User: The target is a Pseudomonadota lipoprotein with a Yx(FWY)xxD motif.

Target sequence: MQLLRVSTALTALLLSTTVLAADAPPASSPLKSAHGVLVNSSGMTVYTYDKDAAGSGKSSCVETCARNWPPVTAGSAALAEPWSVVTREDGSKQLAHKGKPLYTFIKDKKEGDKTGDGVGGAWHVVTDPAR

Starting antibody Fv: VH: EVKLEESGGGLVQPGGSMKLSCAASGFTLKYISMDWVRQSPEKGLEWVAEINSEAYNYATNYAESVKGRFTISRDDSRSVVYLQMNNLKPEDTGIYYCTGDGFDYWGQGTTLTVSS VL: DIVLTQSPASLAVSLGQRATISCRASESLNYLGIDELNWFQQKAGQPPKFLIYAASYLLSGVPARFSGSGSGTDFSLIIHPVEEDDTAVYFCQQSKKFPYTFGGGTKLEIK

A model of the two together, with the target as the first chain:
Amino acid sequence: MQLLRVSTALTALLLSTTVLAADAPPASSPLKSAHGVLVNSSGMTVYTYDKDAAGSGKSSCVETCARNWPPVTAGSAALAEPWSVVTREDGSKQLAHKGKPLYTFIKDKKEGDKTGDGVGGAWHVVTDPAR
Amino acid sequence: EVKLEESGGGLVQPGGSMKLSCAASGFTLKYISMDWVRQSPEKGLEWVAEINSEAYNYATNYAESVKGRFTISRDDSRSVVYLQMNNLKPEDTGIYYCTGDGFDYWGQGTTLTVSS
Amino acid sequence: DIVLTQSPASLAVSLGQRATISCRASESLNYLGIDELNWFQQKAGQPPKFLIYAASYLLSGVPARFSGSGSGTDFSLIIHPVEEDDTAVYFCQQSKKFPYTFGGGTKLEIK
């Protein structure tokens, strides 16, 4: 799939929008839900980390922690609430939901795995993100 | 099924070079970190090197004992990880395991013997 | 480097007994609230097999008779009840800092 600056819209909402992009509504959530939790584009469960205070703009899981809990990479597209971007200490861009940076877990091997939930009492799946 | 298969080991004289390969199948290599771990009777299990996934710009880390002599690399399109070993020493003798995805998957190992 | 000291170096247990293997780290393995201590099993002629991560979390497919406990610098791998298939060398490993390091191993024999 590619965006050519003139793209096909997911819906051609009847909105009289002034946006030049095919009058489509803003792109849907950059991630989706499956099995009651938020997942990335490959269907892998994503997690929040309690040491990342919501809205702080910081991603605390660095170095070897990040080997075990890989940050979810933010794309270049503009995001609307509840989505935002956190810039990590190494300059990379991480996707955040409700102000909390998102990660995957290295021990999850397939869609539906949620083996990171509750690890250390600090790692949590994101349940039904619309709440 | 995930499978890792090492090759390239053998006998080499001190000061020589050798390149190990690790063929991976059963997952998409570019999303995972890969490591080399070696094992010898004298030192047991010893982590050697790591190469991270595409998301981490393939960053590498090395054990101090091999830094400057060994180079880990990967070719994600061919699903192969390499370990280039230069200036080999008798202390580098051992079984070299390719391991991946946080040490969850291991090959059967390939043996390197550095001896005159 | 973080040194991991395992004890005992070997032990023999009867079927159905509890085996306890200790691992002590030269510094705390707690990193950002998680104890970064892992356990591996290695059977003769085979590569290591990952059993437990973050001190106490079993990998998928590992039997419930394996468990891990401990925190900080002192950790244990517990096998109860011990079965014939458990004959192996067991290694602890830390993933808090590079270089990752392994314990010297504990050989478990079933009698």
């Amino acid at each position: 799939m590619q965006l050519l600056r003139v793209s096909t819209a997911l819906t051609a909402l009847l909105l009289s929008t002034t946006v030049l992009a095919a009058d489509a509504p803003p792109a849907s959530s950059p991630l989706k839900s499956a099995h009651g939790v938020l997942v990335n584009s490959s269907g892998m469960t994503v997690y929040t980390y309690d040491k990342d205070a919501a809205g702080s703009g910081k991603s605390s899981c660095v170095e070897t922690c990040a080997r075990n809990w890989p940050p979810v990479t933010a794309g270049s597209a503009a995001l609307a609430e509840p989505w935002s971007v956190v810039t990590r200490e190494d300059g990379s861009k991480q996707l955040a939901h409700k102000g909390k940076p998102l990660y995957t877990f290295i021990k999850d091997k397939k869609e539906g795995d949620k083996t990171g939930d509750g690890v250390g009492g600090a790692w949590h799946v994101v349940t039904d993100p619309a709440r | 099924e995930v499978k890792l298969e090492e090759s390239g080991g053998g006998l080499v004289q001190p000061g020589g070079s050798m390149k190990l390969s690790c063929a991976a199948s059963g997952f998409t290599l570019k999303y995972i970190s890969m490591d080399w771990v070696r094992q010898s009777p004298e030192k047991g299990l010893e982590w050697v090197a790591e190469i991270n996934s595409e998301a981490y710009n393939y960053a590498t880390n090395y054990a101090e004992s091999v830094k400057g002599r060994f180079t880990i690399s990967r070719d994600d399109s061919r699903s192969v990880v390499y370990l280039q070993m230069n200036n080999l020493k008798p202390e580098d003798t051992g079984i070299y395991y390719c391991t991946g995805d946080g040490f969850d998957y291991w090959g059967q190992g390939t043996t390197l013997t550095v001896s005159s | 480097d973080i040194v991991l000291t395992q004890s005992p170096a070997s032990l023999a247990v009867s079927l159905g007994q509890r085996a306890t293997i200790s691992c002590r780290a030269s510094e705390s393995l707690n990193y950002l609230g998680i104890d970064e201590l892992n356990w591996f099993q290695q059977k003769a002629g085979q590569p290591p097999k990952f059993l437990i991560y973050a001190a106490s979390y079993l990998l998928s497919g590992v039997p419930a008779r394996f468990s891990g406990s401990g925190s900080g610098t002192d950790f244990s791998l517990i096998i109860h009840p011990v079965e014939e298939d458990d004959t192996a060398v067991y290694f602890c490993q830390q993933s808090k800092k590079f270089p990752y390091t392994f314990g010297g191993g504990t050989k478990l024999e079933i009698k």

Reply: All structures and binding outcomes here are computed predictions, and none is a measurement.

User: Numbering sequentially along the heavy chain (HC) and light chain (LC), does LC Y57R undermine what the starting design does well?

Reply: No, it is predicted to keep pace, and the starting design stays. This CDR-L2 tyrosine hydrogen-bonds to the backbone of target G118 and G120 and rests against V119. Arginine can also donate hydrogen bonds, but its contacts cannot be placed reliably.

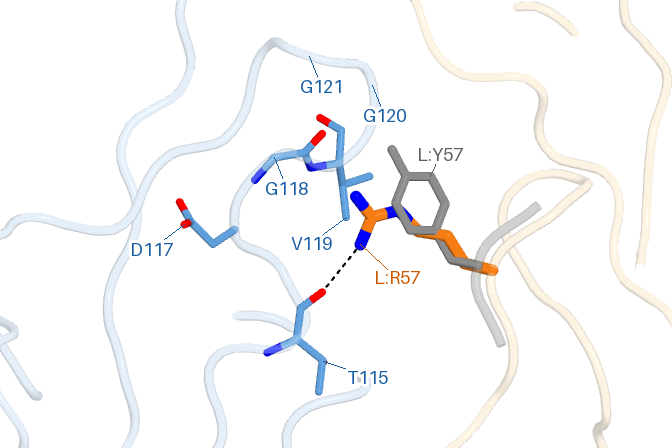
LC Y57R near target G118, V119 and G120, with the old side chain gray, the new one orange and target residues blue. Throughout, dashed lines are the polar contacts of just the one model drawn; some don't hold up in repeat predictions, and the text doesn't count them.

User: Do HC D101Q and LC K97L together improve complementarity?

Reply: No, predicted binding worsens. HC D101 in CDR-H3 forms a salt bridge and a backbone hydrogen bond with target K109, while LC K97 in CDR-L3 only grazes target T64. Losing the acid is a plausible cost, but the pose is uncertain and neither mutation is tested alone.

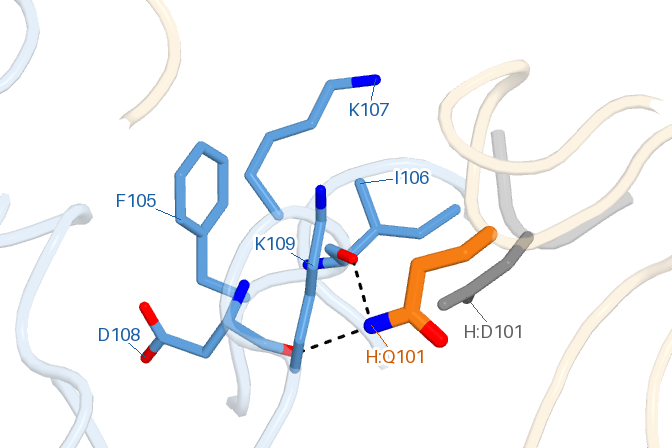
HC D101Q near target K107, D108 and K109.

User: Would HC G102D tighten or loosen the grip?

Reply: Loosen it, the model predicts. The backbone of this CDR-H3 glycine hydrogen-bonds to target K107. No dependable pose emerges, but a side chain may crowd the site or distort the loop, even with a charge that complements lysine.

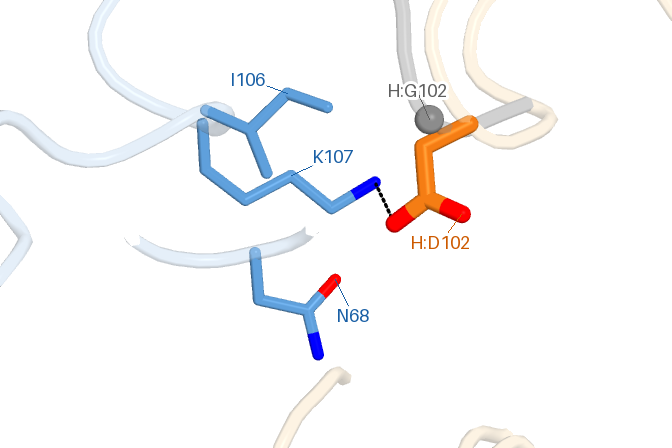
HC G102D near target N68, I106 and K107.

User: Is binding preserved, improved or reduced following LC E36Q?

Reply: Reduced, in the prediction. E36 in CDR-L1 hydrogen-bonds to target N68. Glutamine could do that too, so the negative charge may matter at this lysine- and arginine-bearing site, though the variant's contacts are unresolved.

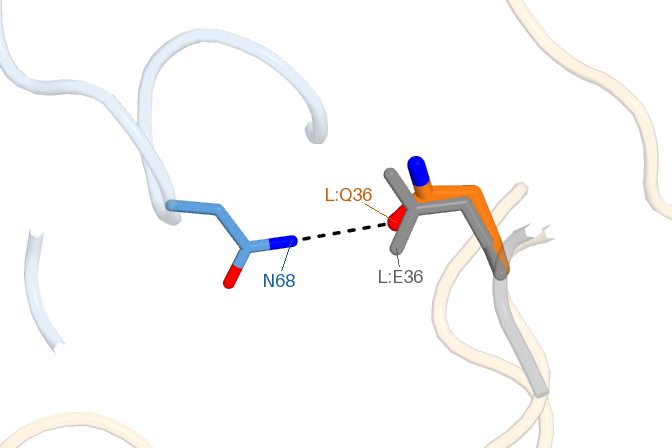
LC E36Q near target N68.

User: Does LC Y31G undermine the existing interface?

Reply: Yes, it is predicted to. This CDR-L1 tyrosine hydrogen-bonds to target E63 and the V62 backbone, and lies against T64 and C65. The new pose is unclear, but glycine has no side chain to cover that surface.

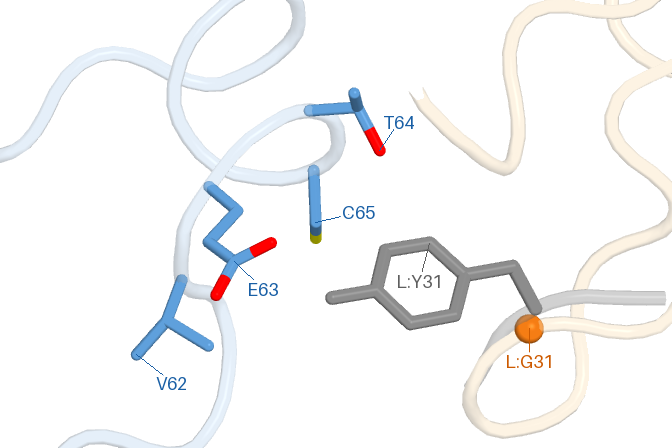
LC Y31G near target V62, E63, T64 and C65.

User: Does HC G102S improve the fit?

Reply: No, modelled binding worsens, again without a trustworthy pose. Since small, neutral serine fails as aspartate does, the backbone bond to target K107 may depend on glycine's compactness or flexibility.

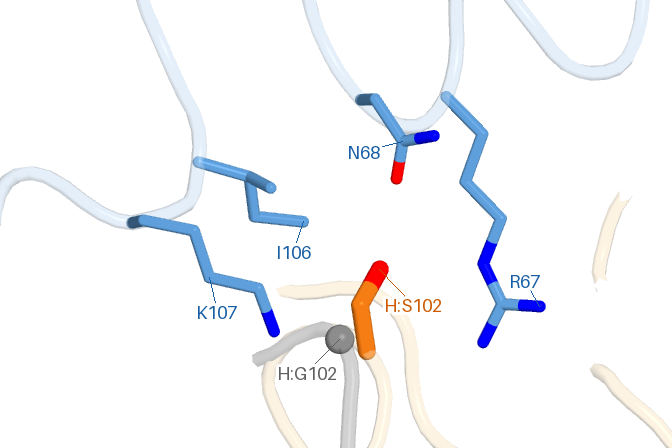
HC G102S near target R67, N68, I106 and K107.

User: Would HC G102P with LC L32M tighten or loosen the hold?

Reply: The prediction is a looser hold. LC L32 in CDR-L1 sits against target C65 and hydrogen-bonds through its backbone to Y49. Proline at HC 102 restricts the loop, which would fit the apparent need for glycine, but the pose is unreliable and methionine's share is unknown.

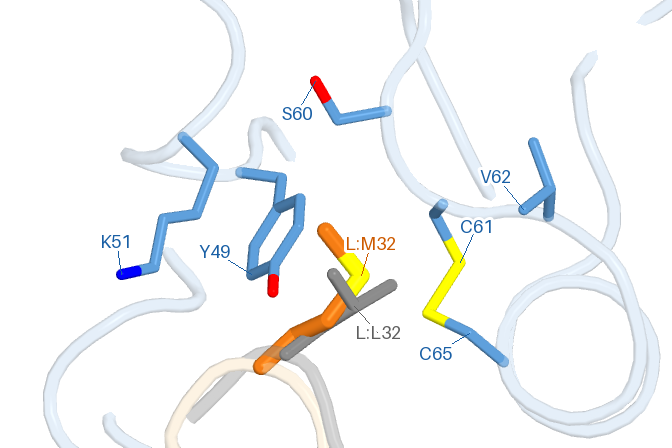
LC L32M near target Y49, C61, V62 and C65.

User: How does binding fare following LC L32T and LC Y53V?

Reply: It is computed to fall. Framework residue LC Y53 lies against target F105 and K107 and hydrogen-bonds to the T115 backbone. Valine lacks its ring and hydroxyl, and threonine offers target C65 less hydrophobic surface than leucine. Either could be responsible, and the new contacts are uncertain.

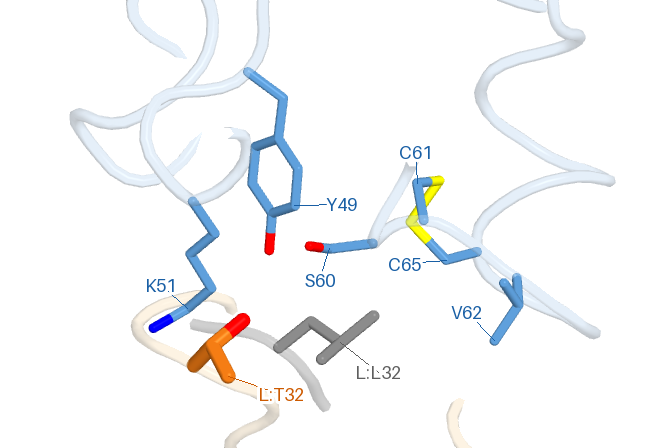
LC L32T near target Y49 and C65, with the variant laid onto the earlier design's pose.

User: Does LC I34F undermine what already works?

Reply: Yes, according to the model. This CDR-L1 isoleucine nestles against target V119 and G120. Phenylalanine is also hydrophobic, so its larger, rigid ring may be the problem, although no firm pose confirms a clash.

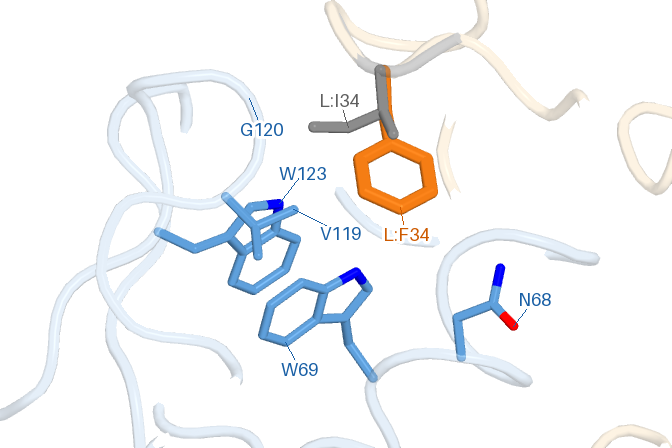
LC I34F near target V119, G120 and W123.

User: Does LC K96L improve complementarity?

Reply: No, binding is expected to worsen, so the starting design is still the best design so far. K96 in CDR-L3 hydrogen-bonds to target T64 through its backbone, which leucine could also do. With the new pose unsettled, the contacts do not explain the loss.

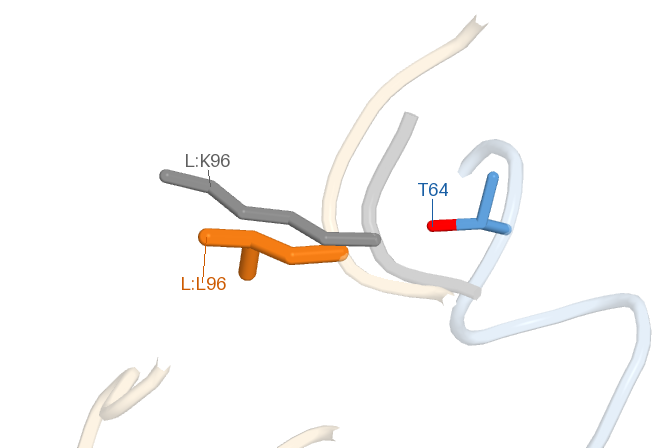
LC K96L near target T64.

User: Would LC F98Y tighten or loosen the grip?

Reply: Tighten it, by prediction, making this the best design so far. The CDR-L3 phenylalanine only brushes target T64 and R67, whereas tyrosine settles against T64. HC F103 and LC Y100 also gain contact with target R67. The added hydroxyl shows no hydrogen bond to the target, so it may help by reseating neighboring rings.

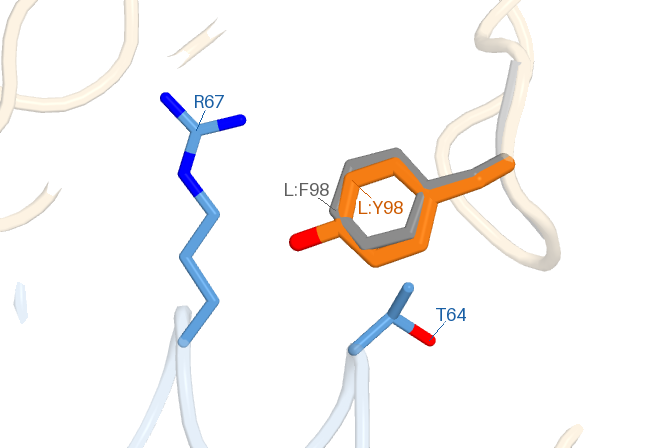
LC F98Y near target T64 and R67.

User: Is binding preserved, improved or reduced following HC A55Q and LC G33S?

Reply: Improved, the model suggests, and both carry forward. HC A55 in CDR-H2 has no steady contact, but the longer glutamine hydrogen-bonds to the backbone of target P71. In CDR-L1, LC G33 skims target K51 and G120, while serine hydrogen-bonds to K51. Either new bond could account for the gain.

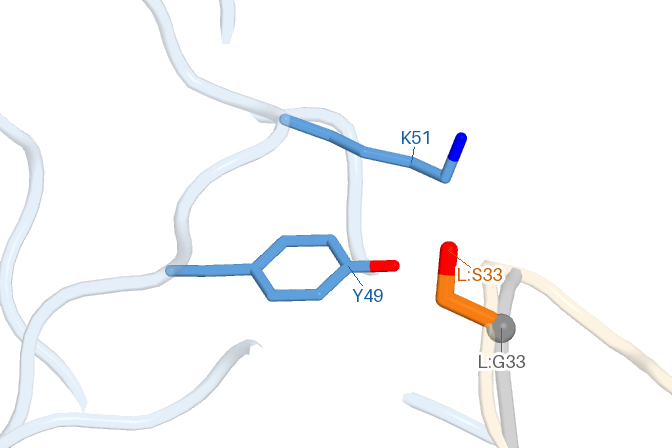
LC G33S near target Y49 and K51.

User: Does LC Y57F undermine the best design so far?

Reply: Yes, and the predicted loss is large. The ring lies against target G118 and V119, but the backbone hydrogen bonds to G118 and G120 vanish with the hydroxyl. HC D101 also loses its packing against target K109. Since arginine keeps pace in the starting design, this position probably needs a hydrogen-bond donor more than a ring.

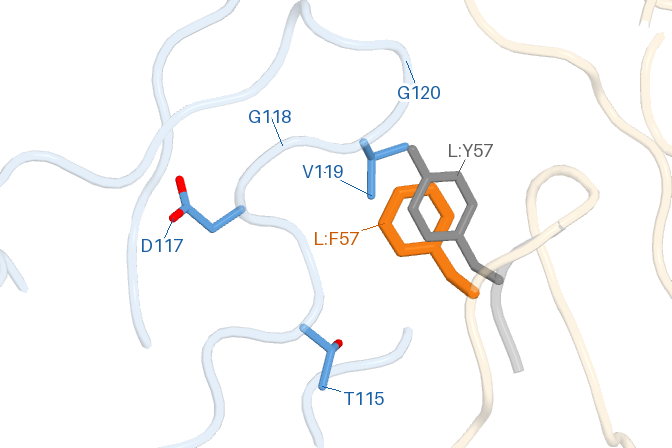
LC Y57F near target G118, V119 and G120.

User: Do HC Q55M and LC Y100F improve the fit?

Reply: No, predicted binding is about the same, and neither is kept. Methionine trades the hydrogen bond to target P71 for packing on P70. In CDR-L3, phenylalanine stays against target T64 and R67 but loses tyrosine's hydrogen bond to R67, and HC E50 no longer packs there. The new hydrophobic contact may offset these losses, or they may simply be minor.

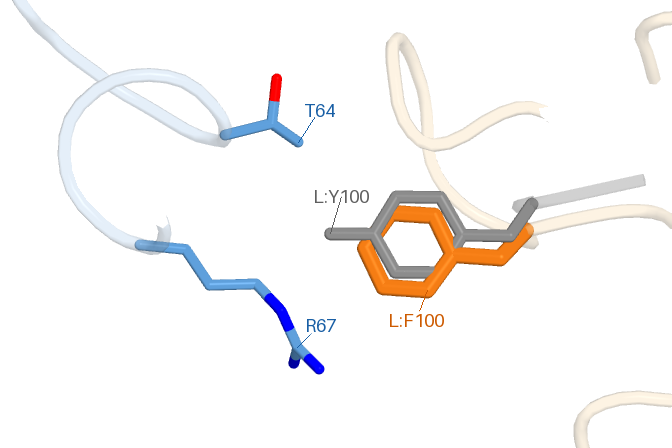
LC Y100F near target T64 and R67.

User: Would HC Y56F tighten or loosen the hold?

Reply: It is predicted to tighten it, and this variant becomes the best design so far. The CDR-H2 tyrosine hydrogen-bonds to the backbone of target A66, while phenylalanine packs against A66 and P71. This alanine and proline patch seems to reward a nonpolar ring more than a hydrogen bond.

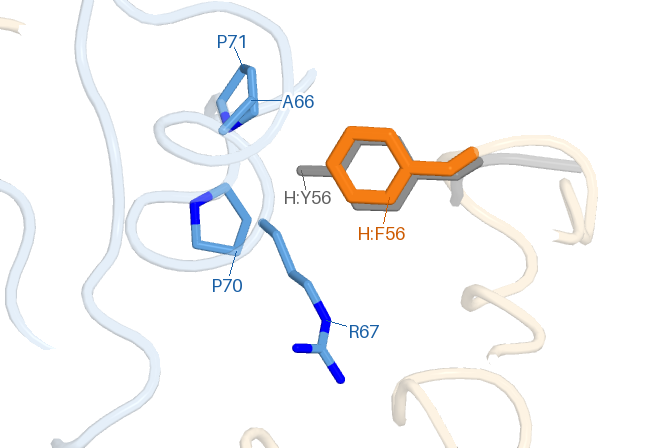
HC Y56F near target A66, P70 and P71.

User: What happens to binding following HC S33V?

Reply: Predicted binding improves by a large margin, and the mutation is kept. The CDR-H1 serine hydrogen-bonds to target R67. Valine packs against that arginine instead, and HC F103 gains contact with it too. Arginine has a hydrocarbon stem and a flat charged head, so nonpolar neighbors may seat it better while nearby acids satisfy its charge.

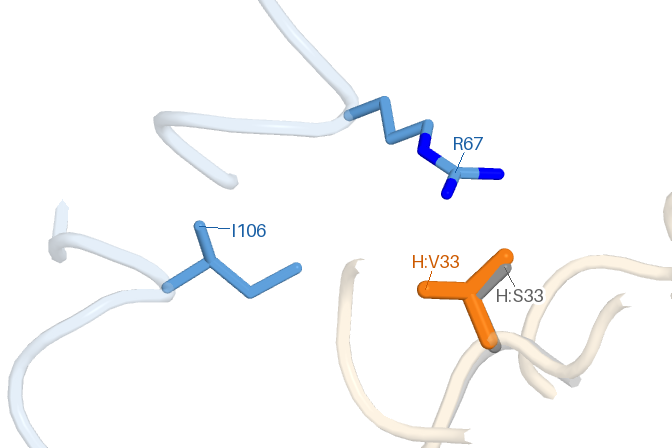
HC S33V near target R67 and I106.

User: Which design is best overall?

Reply: The variant combining HC S33V, A55Q and Y56F with LC G33S and F98Y. It is predicted to bind far better than the start, with a confidently modelled interface.

Final sequence: VH: EVKLEESGGGLVQPGGSMKLSCAASGFTLKYIVMDWVRQSPEKGLEWVAEINSEQFNYATNYAESVKGRFTISRDDSRSVVYLQMNNLKPEDTGIYYCTGDGFDYWGQGTTLTVSS VL: DIVLTQSPASLAVSLGQRATISCRASESLNYLSIDELNWFQQKAGQPPKFLIYAASYLLSGVPARFSGSGSGTDFSLIIHPVEEDDTAVYFCQQSKKYPYTFGGGTKLEIK

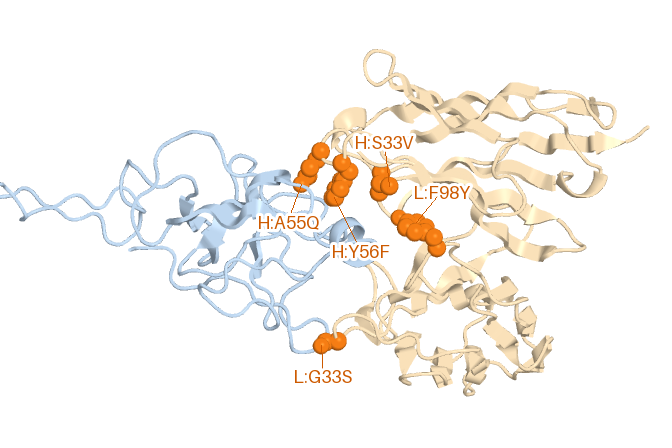
The final complex, with the target pale blue, the binder pale orange and side chains that differ from the start as orange spheres.

User: What does this target want from a binder?

Reply: The predictions favor enclosing target R67 with both packing and charge: HC V33, HC F103 and LC Y100 lie against it, while HC D35 and E50 form salt bridges. Target K107 and K109 pair with the acids of CDR-H3, HC D101 and D104, with glycine preferred at HC 102 and LC F50 and Y53 packing against K107.

The target's A66, P70 and P71 patch suits a nonpolar ring at HC 56, and T64 suits tyrosine at LC 98. Target V62 and C65 are covered by LC Y31, with LC L32 alongside. The target's G118 to G120 loop appears to want a hydrogen-bond donor at LC 57 and a compact hydrophobe at LC 34.

The predictions argue against adding a side chain at HC 102, enlarging LC I34, stripping LC Y31, neutralizing LC E36 or putting leucine at LC 96, although those variants' poses are uncertain. Hydroxyls need judging site by site: exchanging them for nonpolar side chains is favored at HC 33 and 56, but strongly disfavored at LC 57.